Side-chain recognition between a nanobody and a PTS subunit IIA

The target was PTS sugar transporter subunit IIA from Planctomycetota: MILTQILHPNCVKVPVENSEKEAVITELIDLLDSNGLFSDRDVALDAVLTRERTRSTGIGAGIAIPHGKCNAVKELIMAIGIAREPIEFDSVDGKPVKILIFLVSPANQTGPHIQALAAISKLMLNEEFKQKLEQAVSADEVYKLLNEIDN

The starting binder was a nanobody of 122 residues: EVQVVESGGGLVQPGGSLRLSCAASGFPSSAYVLQMGWYRQAPGNQHERVAIITDDGIARYPDSVKGRFTISRDNAKNTGYLQMNSLKSEDTAVYYCATLLVSEEEDLAPYWGQGTQVTVSS

The predicted pose of the binder on its target:
């Protein structure tokens, strides 16, 4: 999986402006929408919020992977947010979140969606890469870090 | 419903060994366990990840347990194991099995067990 093929360079926010869970989810959905990636922003937001309310996507160690499937997008897309003020996410390990990696995909593309989730979760086991993401000061730095991993 | 259950805890002397088991069950037919890990928590401390293993067998450990602990898994049984050797008093904690499940229904979901006590003392 090549993550820089699904991450638009302008869909990285460092830092995110909001410090509350659903507000930061809304913020990153709006970032994707402002880049023209949704045909219906409210449908995409509802899909991600509904999935998050079922069971937190805070997988531990400061990482959340908010995600959803809906027909407001034509292909799998990604956004990344880095938090300066850690965000309470009801994560499995009780720790607040500093790295958010968003995935939204068409409802009929379950295979690519699952592959992306798996690739991201394995990548986040790399402690050096994770620390570099947490310490990134700009969107360009985050994009460069992902581009180095993809190659 | 998804259940994660730990077993194999107990009292052991310093220098001894224990093997913990983790059984994951109750997940949808399309689901599989992408990652299994072990976390521990002593009273007054935060959770510490002491081992994690991917579905393709890649394992990682922090320096505090590297060389003493070995994680393994049996994908056919959805069971994970933590072999703990050369145990020290500072290894005393409740040990939790943590799983990361992938399925068509929930996409990506973490699940933790209730924990098993490990006590290292003479």
């Amino acid at each position: 999986m090549i993550l820089t093929q699904i991450l638009h360079p302008n869909c990285v926010k460092v830092p995110v402006e909001n410090s509350e869970k659903e507000a930061v989810i809304t913020e990153l959905i709006d970032l994707l929408d402002s880049n023209g990636l949704f045909s219906d922003r409210d449908v995409a937001l509802d899909a991600v919020l509904t999935r998050e309310r079922t069971r937190s996507t805070g997988i531990g160690a400061g990482i959340a992977i908010p995600h959803g499937k809906c027909n407001a997008v034509k292909e799998l897309i990604m956004a990344i947010g880095i938090a300066r003020e850690p965000i309470e996410f009801d994560s499995v390990d009780g720790k607040p979140v500093k790295i958010l990696i968003f995935l939204v995909s068409p409802a009929n593309q379950t295979g690519p969606h699952i592959q992306a989730l798996a690739a991201i979760s394995k990548l986040m086991l790399n402690e050096e890469f994770k620390q570099k993401l947490e310490q990134a000061v700009s969107a360009d730095e985050v994009y460069k870090l992902l581009n180095e991993i993809d190659n | 419903e998804v259940q994660v259950v730990e077993s194999g805890g107990g009292l052991v002397q310093p220098g001894g060994s224990l093997r913990l088991s983790c059984a994951a069950s109750g997940f949808p037919s399309s689901a599989y366990v992408l990652q299994m890990g072990w976390y521990r928590q002593a009273p007054g401390n935060q959770h510490e990840r002491v081992a994690i293993i991917t579905d393709d067998g890649i394992a990682r450990y922090p320096d505090s347990v590297k060389g003493r602990f070995t994680i393994s898994r049996d994908n056919a049984k959805n069971t994970g194991y933590l072999q703990m050797n050369s145990l020290k008093s500072e290894d005393t904690a409740v040990y939790y099995c943590a799983t990361l499940l992938v399925s068509e229904e929930e996409d990506l979901a973490p699940y933790w067990g209730q924990g098993t006590q490990v006590t290292v003392s003479s």

The site on the target had a helical face bearing I114, L117, A118, S121, K122, L125 and E127, and an adjoining region formed by R51, R55, I59, I65, H67, K69 and V92. The nanobody's CDR1 and CDR2 met the helical face, while CDR3 reached across both regions. Residues are numbered sequentially along each chain, not by an antibody scheme. All structures and binding outcomes were computed, and none was measured.

The first step, E104→P in CDR3, made the predicted interaction neither stronger nor weaker than that of the starting design. The glutamate had rested against target T110, whereas proline lay against I114, and binder Y111 lost its hydrogen bond to target R55. These changes may have offset one another. The starting design remained the running best.

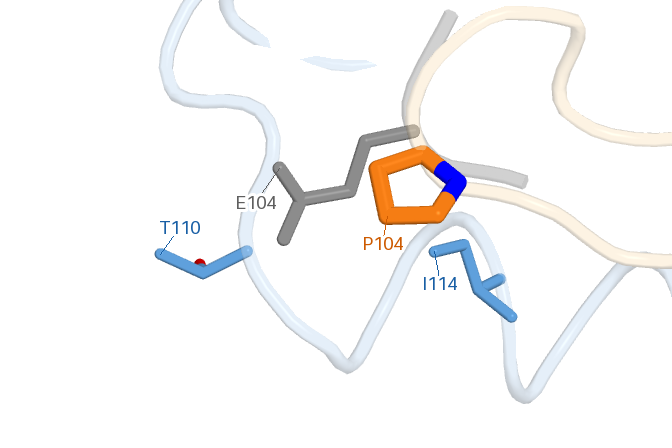
E104→P is shown with target T110 and I114, with the old side chain in gray, the new one in orange and target residues in blue. Each close-up shows one of several predicted models, with close polar atoms joined by dashes; some don't hold up in repeat predictions, and the text doesn't count them.

The next step combined V102→I/E106→Y, and the model indicated a stronger interface. Valine had reached only target I114, but the longer isoleucine also met L117 and A118. Tyrosine gave up the glutamate's salt bridge to target R55 while keeping the backbone hydrogen bond to R51. Fuller nonpolar coverage of the helix plausibly outweighed the lost charge pair, although the mutations were not tested apart. Both were carried forward.

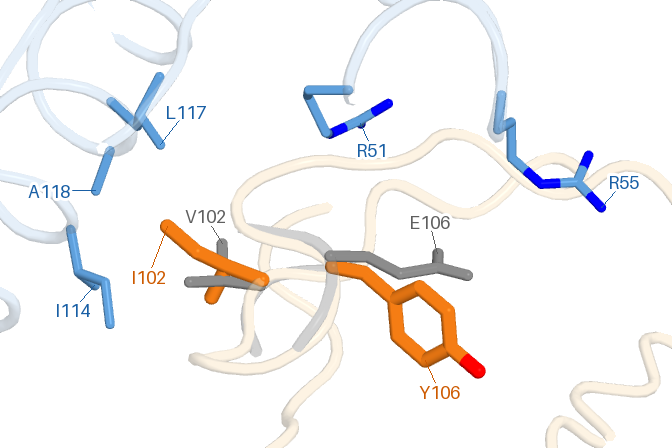
V102→I/E106→Y is shown with target R51, R55, I114, L117 and A118.

The L108→F/P110→L mutant looked like a setback in the prediction. Phenylalanine kept the contacts of binder L108 and added target I59, H67 and S121, while leucine at 110 exchanged target R55 for I59. Binder L100 meanwhile lost its hold on target I59. Crowding around that residue may explain why broader contact did not help, and the pair was dropped.

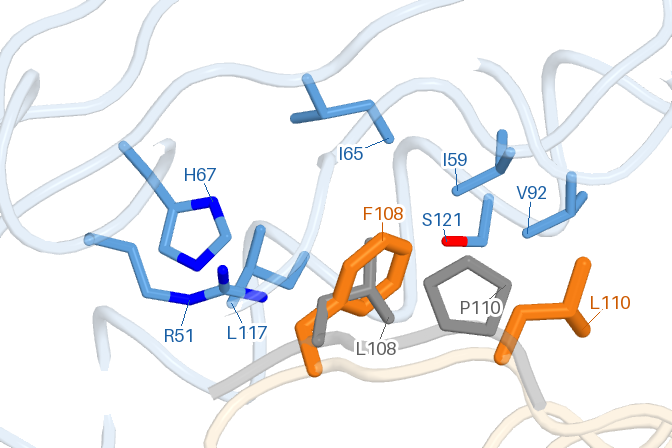
L108→F/P110→L is shown with target R51, I59, I65, H67, V92, L117 and S121.

A binder carrying R60→K/I102→A was predicted to underperform the running best. In CDR2, arginine had lain against target L125, but lysine only grazed L125 and N126. Alanine withdrew from target L117 and A118 and scarcely reached I114. Both shorter side chains probably left the helical face less well covered, despite a new contact between binder T54 and target K122. Neither was kept.

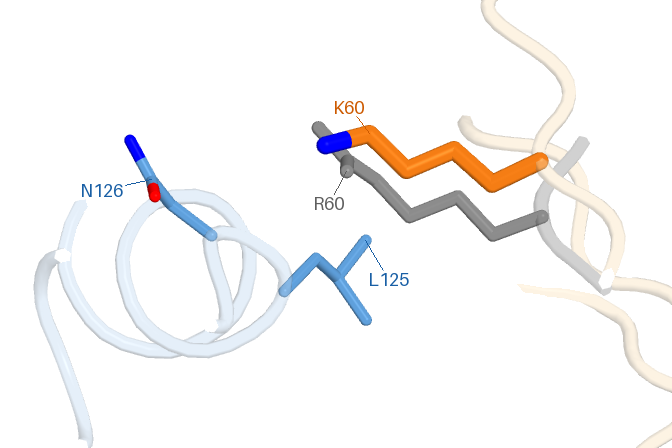
R60→K is shown with target L125 and N126.

Relative to the running best, L34→Q/L108→Q made the computed interaction much weaker. The CDR1 leucine had touched target A118, and its replacement hydrogen-bonded to that residue's backbone and leaned on K122. Glutamine at 108 left target I65 and bonded to S121. An amide must shed water to enter an interface, and the new bonds may not have repaid that cost. Both leucines stayed.

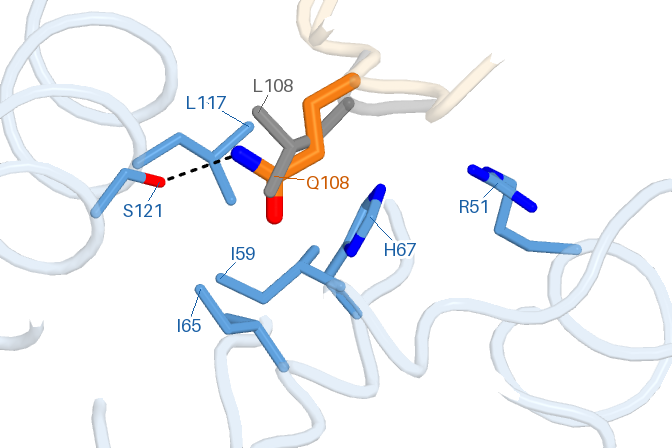
L108→Q is shown with target R51, I59, I65, H67, L117 and S121.

D107→G, made alone, strengthened the modelled interface. Aspartate had pressed against target H67, whereas glycine only brushed H67 and L117. The gains appeared in its neighbors: binder Y106 formed a backbone hydrogen bond to target H67 and touched target T54, and binder E104 reached target I114. Removing the side chain apparently let the loop settle closer to the target strand. The glycine joined the running best.

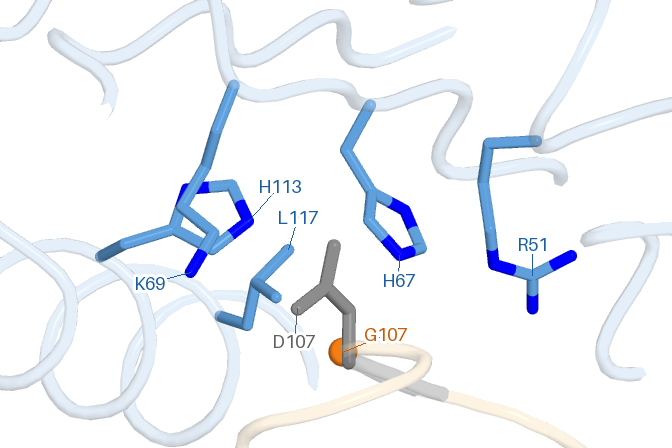
D107→G is shown with target R51, H67, K69, H113 and L117.

The D55→Y/P110→E mutant looked far poorer in predicted binding. Aspartate had formed a salt bridge with target K122, and tyrosine found no stable partner. Glutamate preserved the proline's backbone bond to target R55 and its contact with V92, but lost I59. Binder E104 and L108 also slipped from target I114 and I65, respectively. Lost charge pairing and looser packing could both have contributed, and the variant was set aside.

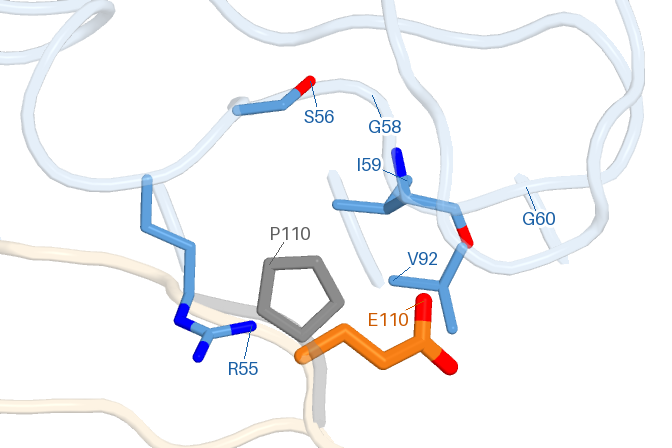
P110→E is shown with target R55, S56, G58, I59, G60 and V92.

With D55→F/L108→N, the binder was expected to fall far short of the running best. Phenylalanine forfeited the salt bridge to target K122 and made no lasting contact in return. Asparagine gained a hydrogen bond to target S121 but surrendered the leucine's contacts with I65 and L117 and its backbone bond to H67. Binder E104 gained a backbone bond to target K69, while binder P110 lost its own to target R55. The pair was rejected.

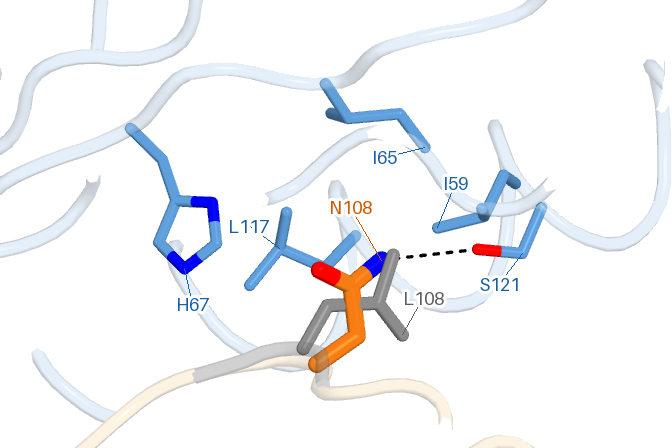
L108→N is shown with target I59, I65, H67, L117 and S121.

Compared with the running best, I102→P/P110→S greatly weakened the predicted interaction. Proline at 102 retained target I114 but not A118. Serine kept the backbone bond to target R55 but left I59 and V92, which the proline ring had covered. Reduced nonpolar contact in both places was the likely cause, and neither mutation was retained.

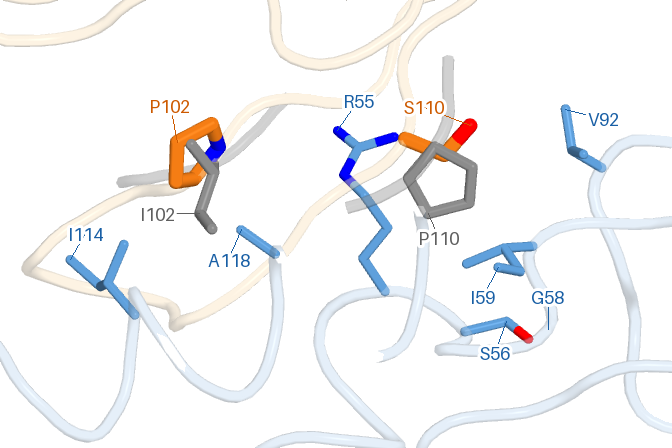
I102→P/P110→S is shown with target R55, S56, G58, I59, V92, I114 and A118.

According to the model, R60→E/L100→M left the interface about as strong as before. Binder position 60 only skimmed target L125 with either charge, and methionine took over the leucine's contact with target I59. Binder L108 gained contact with target S121 as binder Q35 lost its hydrogen bond there. A peripheral charge reversal and a conservative exchange thus seemed tolerable, and the running best stood.

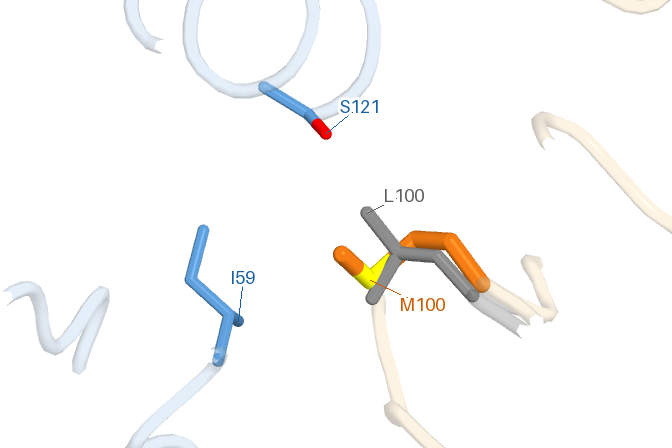
L100→M is shown with target I59 and S121.

The L108→I/A109→T mutant looked like an even trade in the calculation. Isoleucine kept the backbone bonds to target R51 and H67 and the contact with L117, while leaning on H67 in place of I65. Alanine had hardly reached the target, but threonine hydrogen-bonded to its R51 and lay against R55. The contacts did not explain why these additions brought no gain. The pair was not adopted.

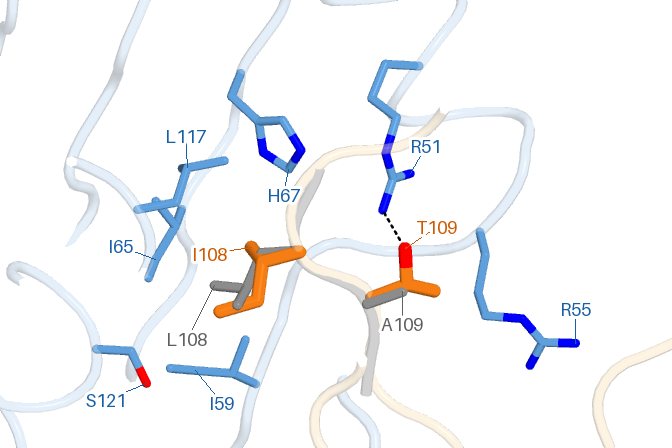
L108→I/A109→T is shown with target R51, R55, I59, I65, H67, L117 and S121.

A binder bearing Y106→V/P110→D was predicted to bind far less well than the running best. Valine preserved the backbone bonds to target R51 and H67, and its side chain met R51 instead of target T54. Aspartate at 110 lost target I59, as glutamate and serine had. A carboxylate probably suited this nonpolar patch poorly, though the valine may have shared the blame. Both were discarded.

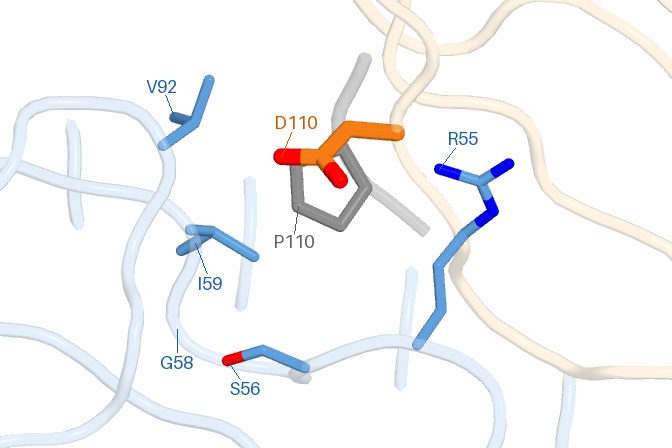
P110→D is shown with target R55, S56, G58, I59 and V92.

Against the running best, L34→F/L108→H made the predicted interaction far weaker. The leucines had covered target A118, I65 and L117, but the mutant could not be placed reliably on the target, so no structural explanation could be drawn. The running best was unchanged.

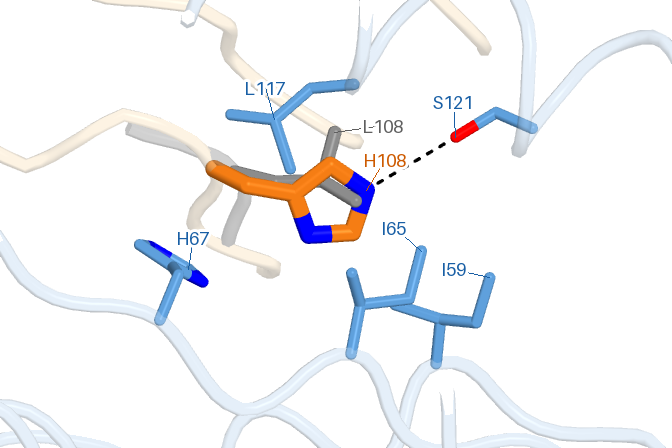
L108→H is shown with target I59, I65, H67, L117 and S121.

For Q35→I/E104→P, the model gave a stronger interface. Isoleucine replaced the glutamine's hydrogen bond to the backbone of target S121 with side-chain packing there, and kept L125. Proline left target T110 and I114 and made a backbone bond to K69. Binder L34 also reached target K122, and binder R49 bonded to the backbone of target L125. The proline alone had been neutral earlier, which hinted at a benefit from isoleucine, but the loop had since changed and the credit could not be divided. Both were carried forward.

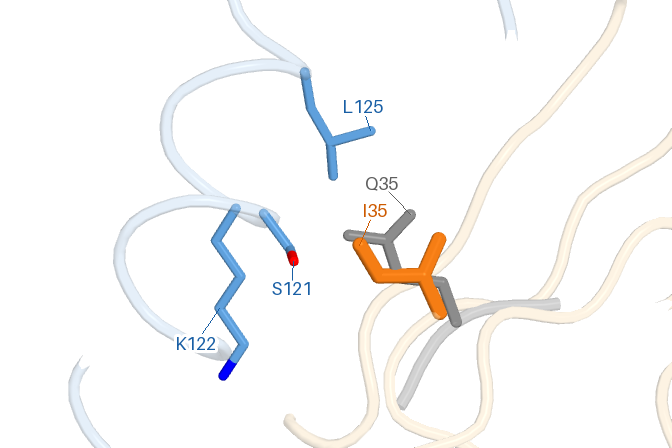
Q35→I is shown with target S121, K122 and L125.

The L34→V mutant looked about equal to the running best in predicted binding. The smaller valine held target A118 but released K122, which binder I35 then touched. The neighbor seemed to compensate for the shorter side chain, and leucine was retained.

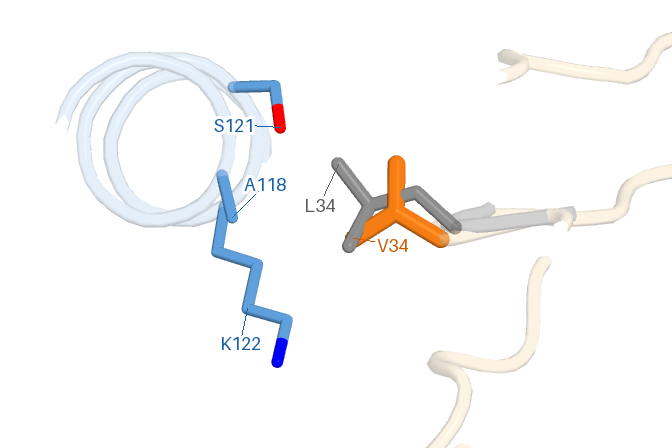
L34→V is shown with target A118, S121 and K122.

Carrying L100→F/G107→A, the binder fell far below the running best in computed binding. Phenylalanine added target V92 to the existing I59 contact, and alanine pressed on target H67, which glycine had only brushed. Binder Y106 lost its backbone bond to that histidine, and binder R49 and L108 lost their links to target L125 and I65, respectively. Even a methyl group at 107 may have held the loop away, as aspartate apparently had, although the bulk at 100 could also have been responsible. Neither was kept.

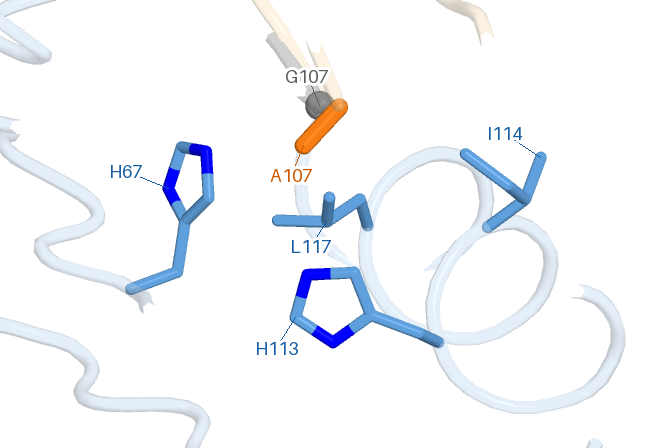
G107→A is shown with target H67, H113, I114 and L117.

Relative to the running best, R60→Y/L108→T made little difference to the predicted interaction. Tyrosine settled against target L125, which arginine had only grazed. Threonine kept the backbone bonds to target R51 and H67 and the contact with L117, but no longer packed against I65 or H67. Either the small branched residue was adequate or the tyrosine offset its cost. The pair was not adopted.

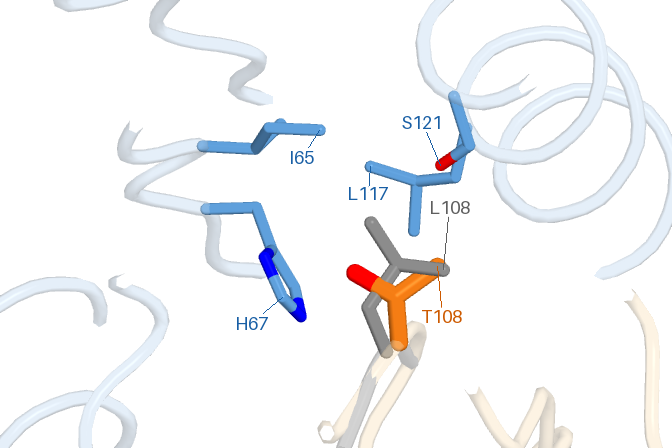
L108→T is shown with target I65, H67, L117 and S121.

The best design of the series carried Q35→I/V102→I/E104→P/E106→Y/D107→G and was predicted to bind far better than the start. Its sequence was: EVQVVESGGGLVQPGGSLRLSCAASGFPSSAYVLIMGWYRQAPGNQHERVAIITDDGIARYPDSVKGRFTISRDNAKNTGYLQMNSLKSEDTAVYYCATLLISPEYGLAPYWGQGTQVTVSS

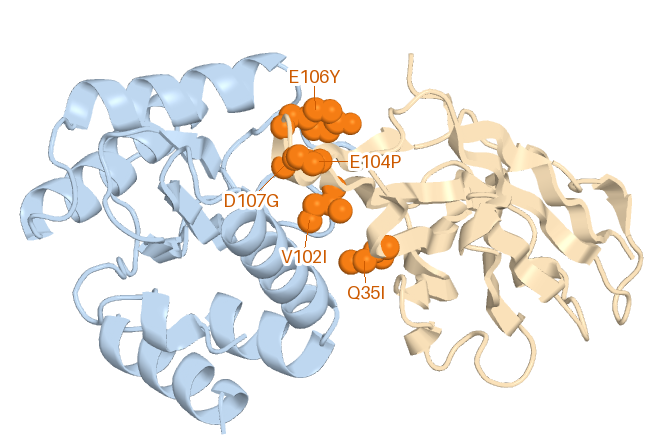
The whole final complex is shown with the target in pale blue, the binder in pale orange and the side chains that differ from the start as orange spheres.

The predictions favored aliphatic side chains along the target's helical face: leucine or valine at binder position 34, isoleucine at 35 against target S121 and L125, and isoleucine at 102 against target I114, L117 and A118. Complementary charges bordered this packing, with binder D55 and D56 paired to target K122 and binder R49 to target E127. Binder position 60 was comparatively permissive.

In CDR3, the clearest preference was for glycine at 107, between residues whose backbones bonded to target R51 and H67. Leucine at 108 suited target I65 and L117, with isoleucine and threonine tolerated in the pairs tested. Binder L100, P110 and the framework residue W112 covered the patch at target I59 and V92. The choices to avoid, all inferred from paired mutations, were glutamine or phenylalanine at 34, an aromatic ring at 55 or 100, alanine or proline at 102, alanine at 107, an amide or aromatic side chain at 108, and replacement of the proline at 110, especially by a polar or acidic residue.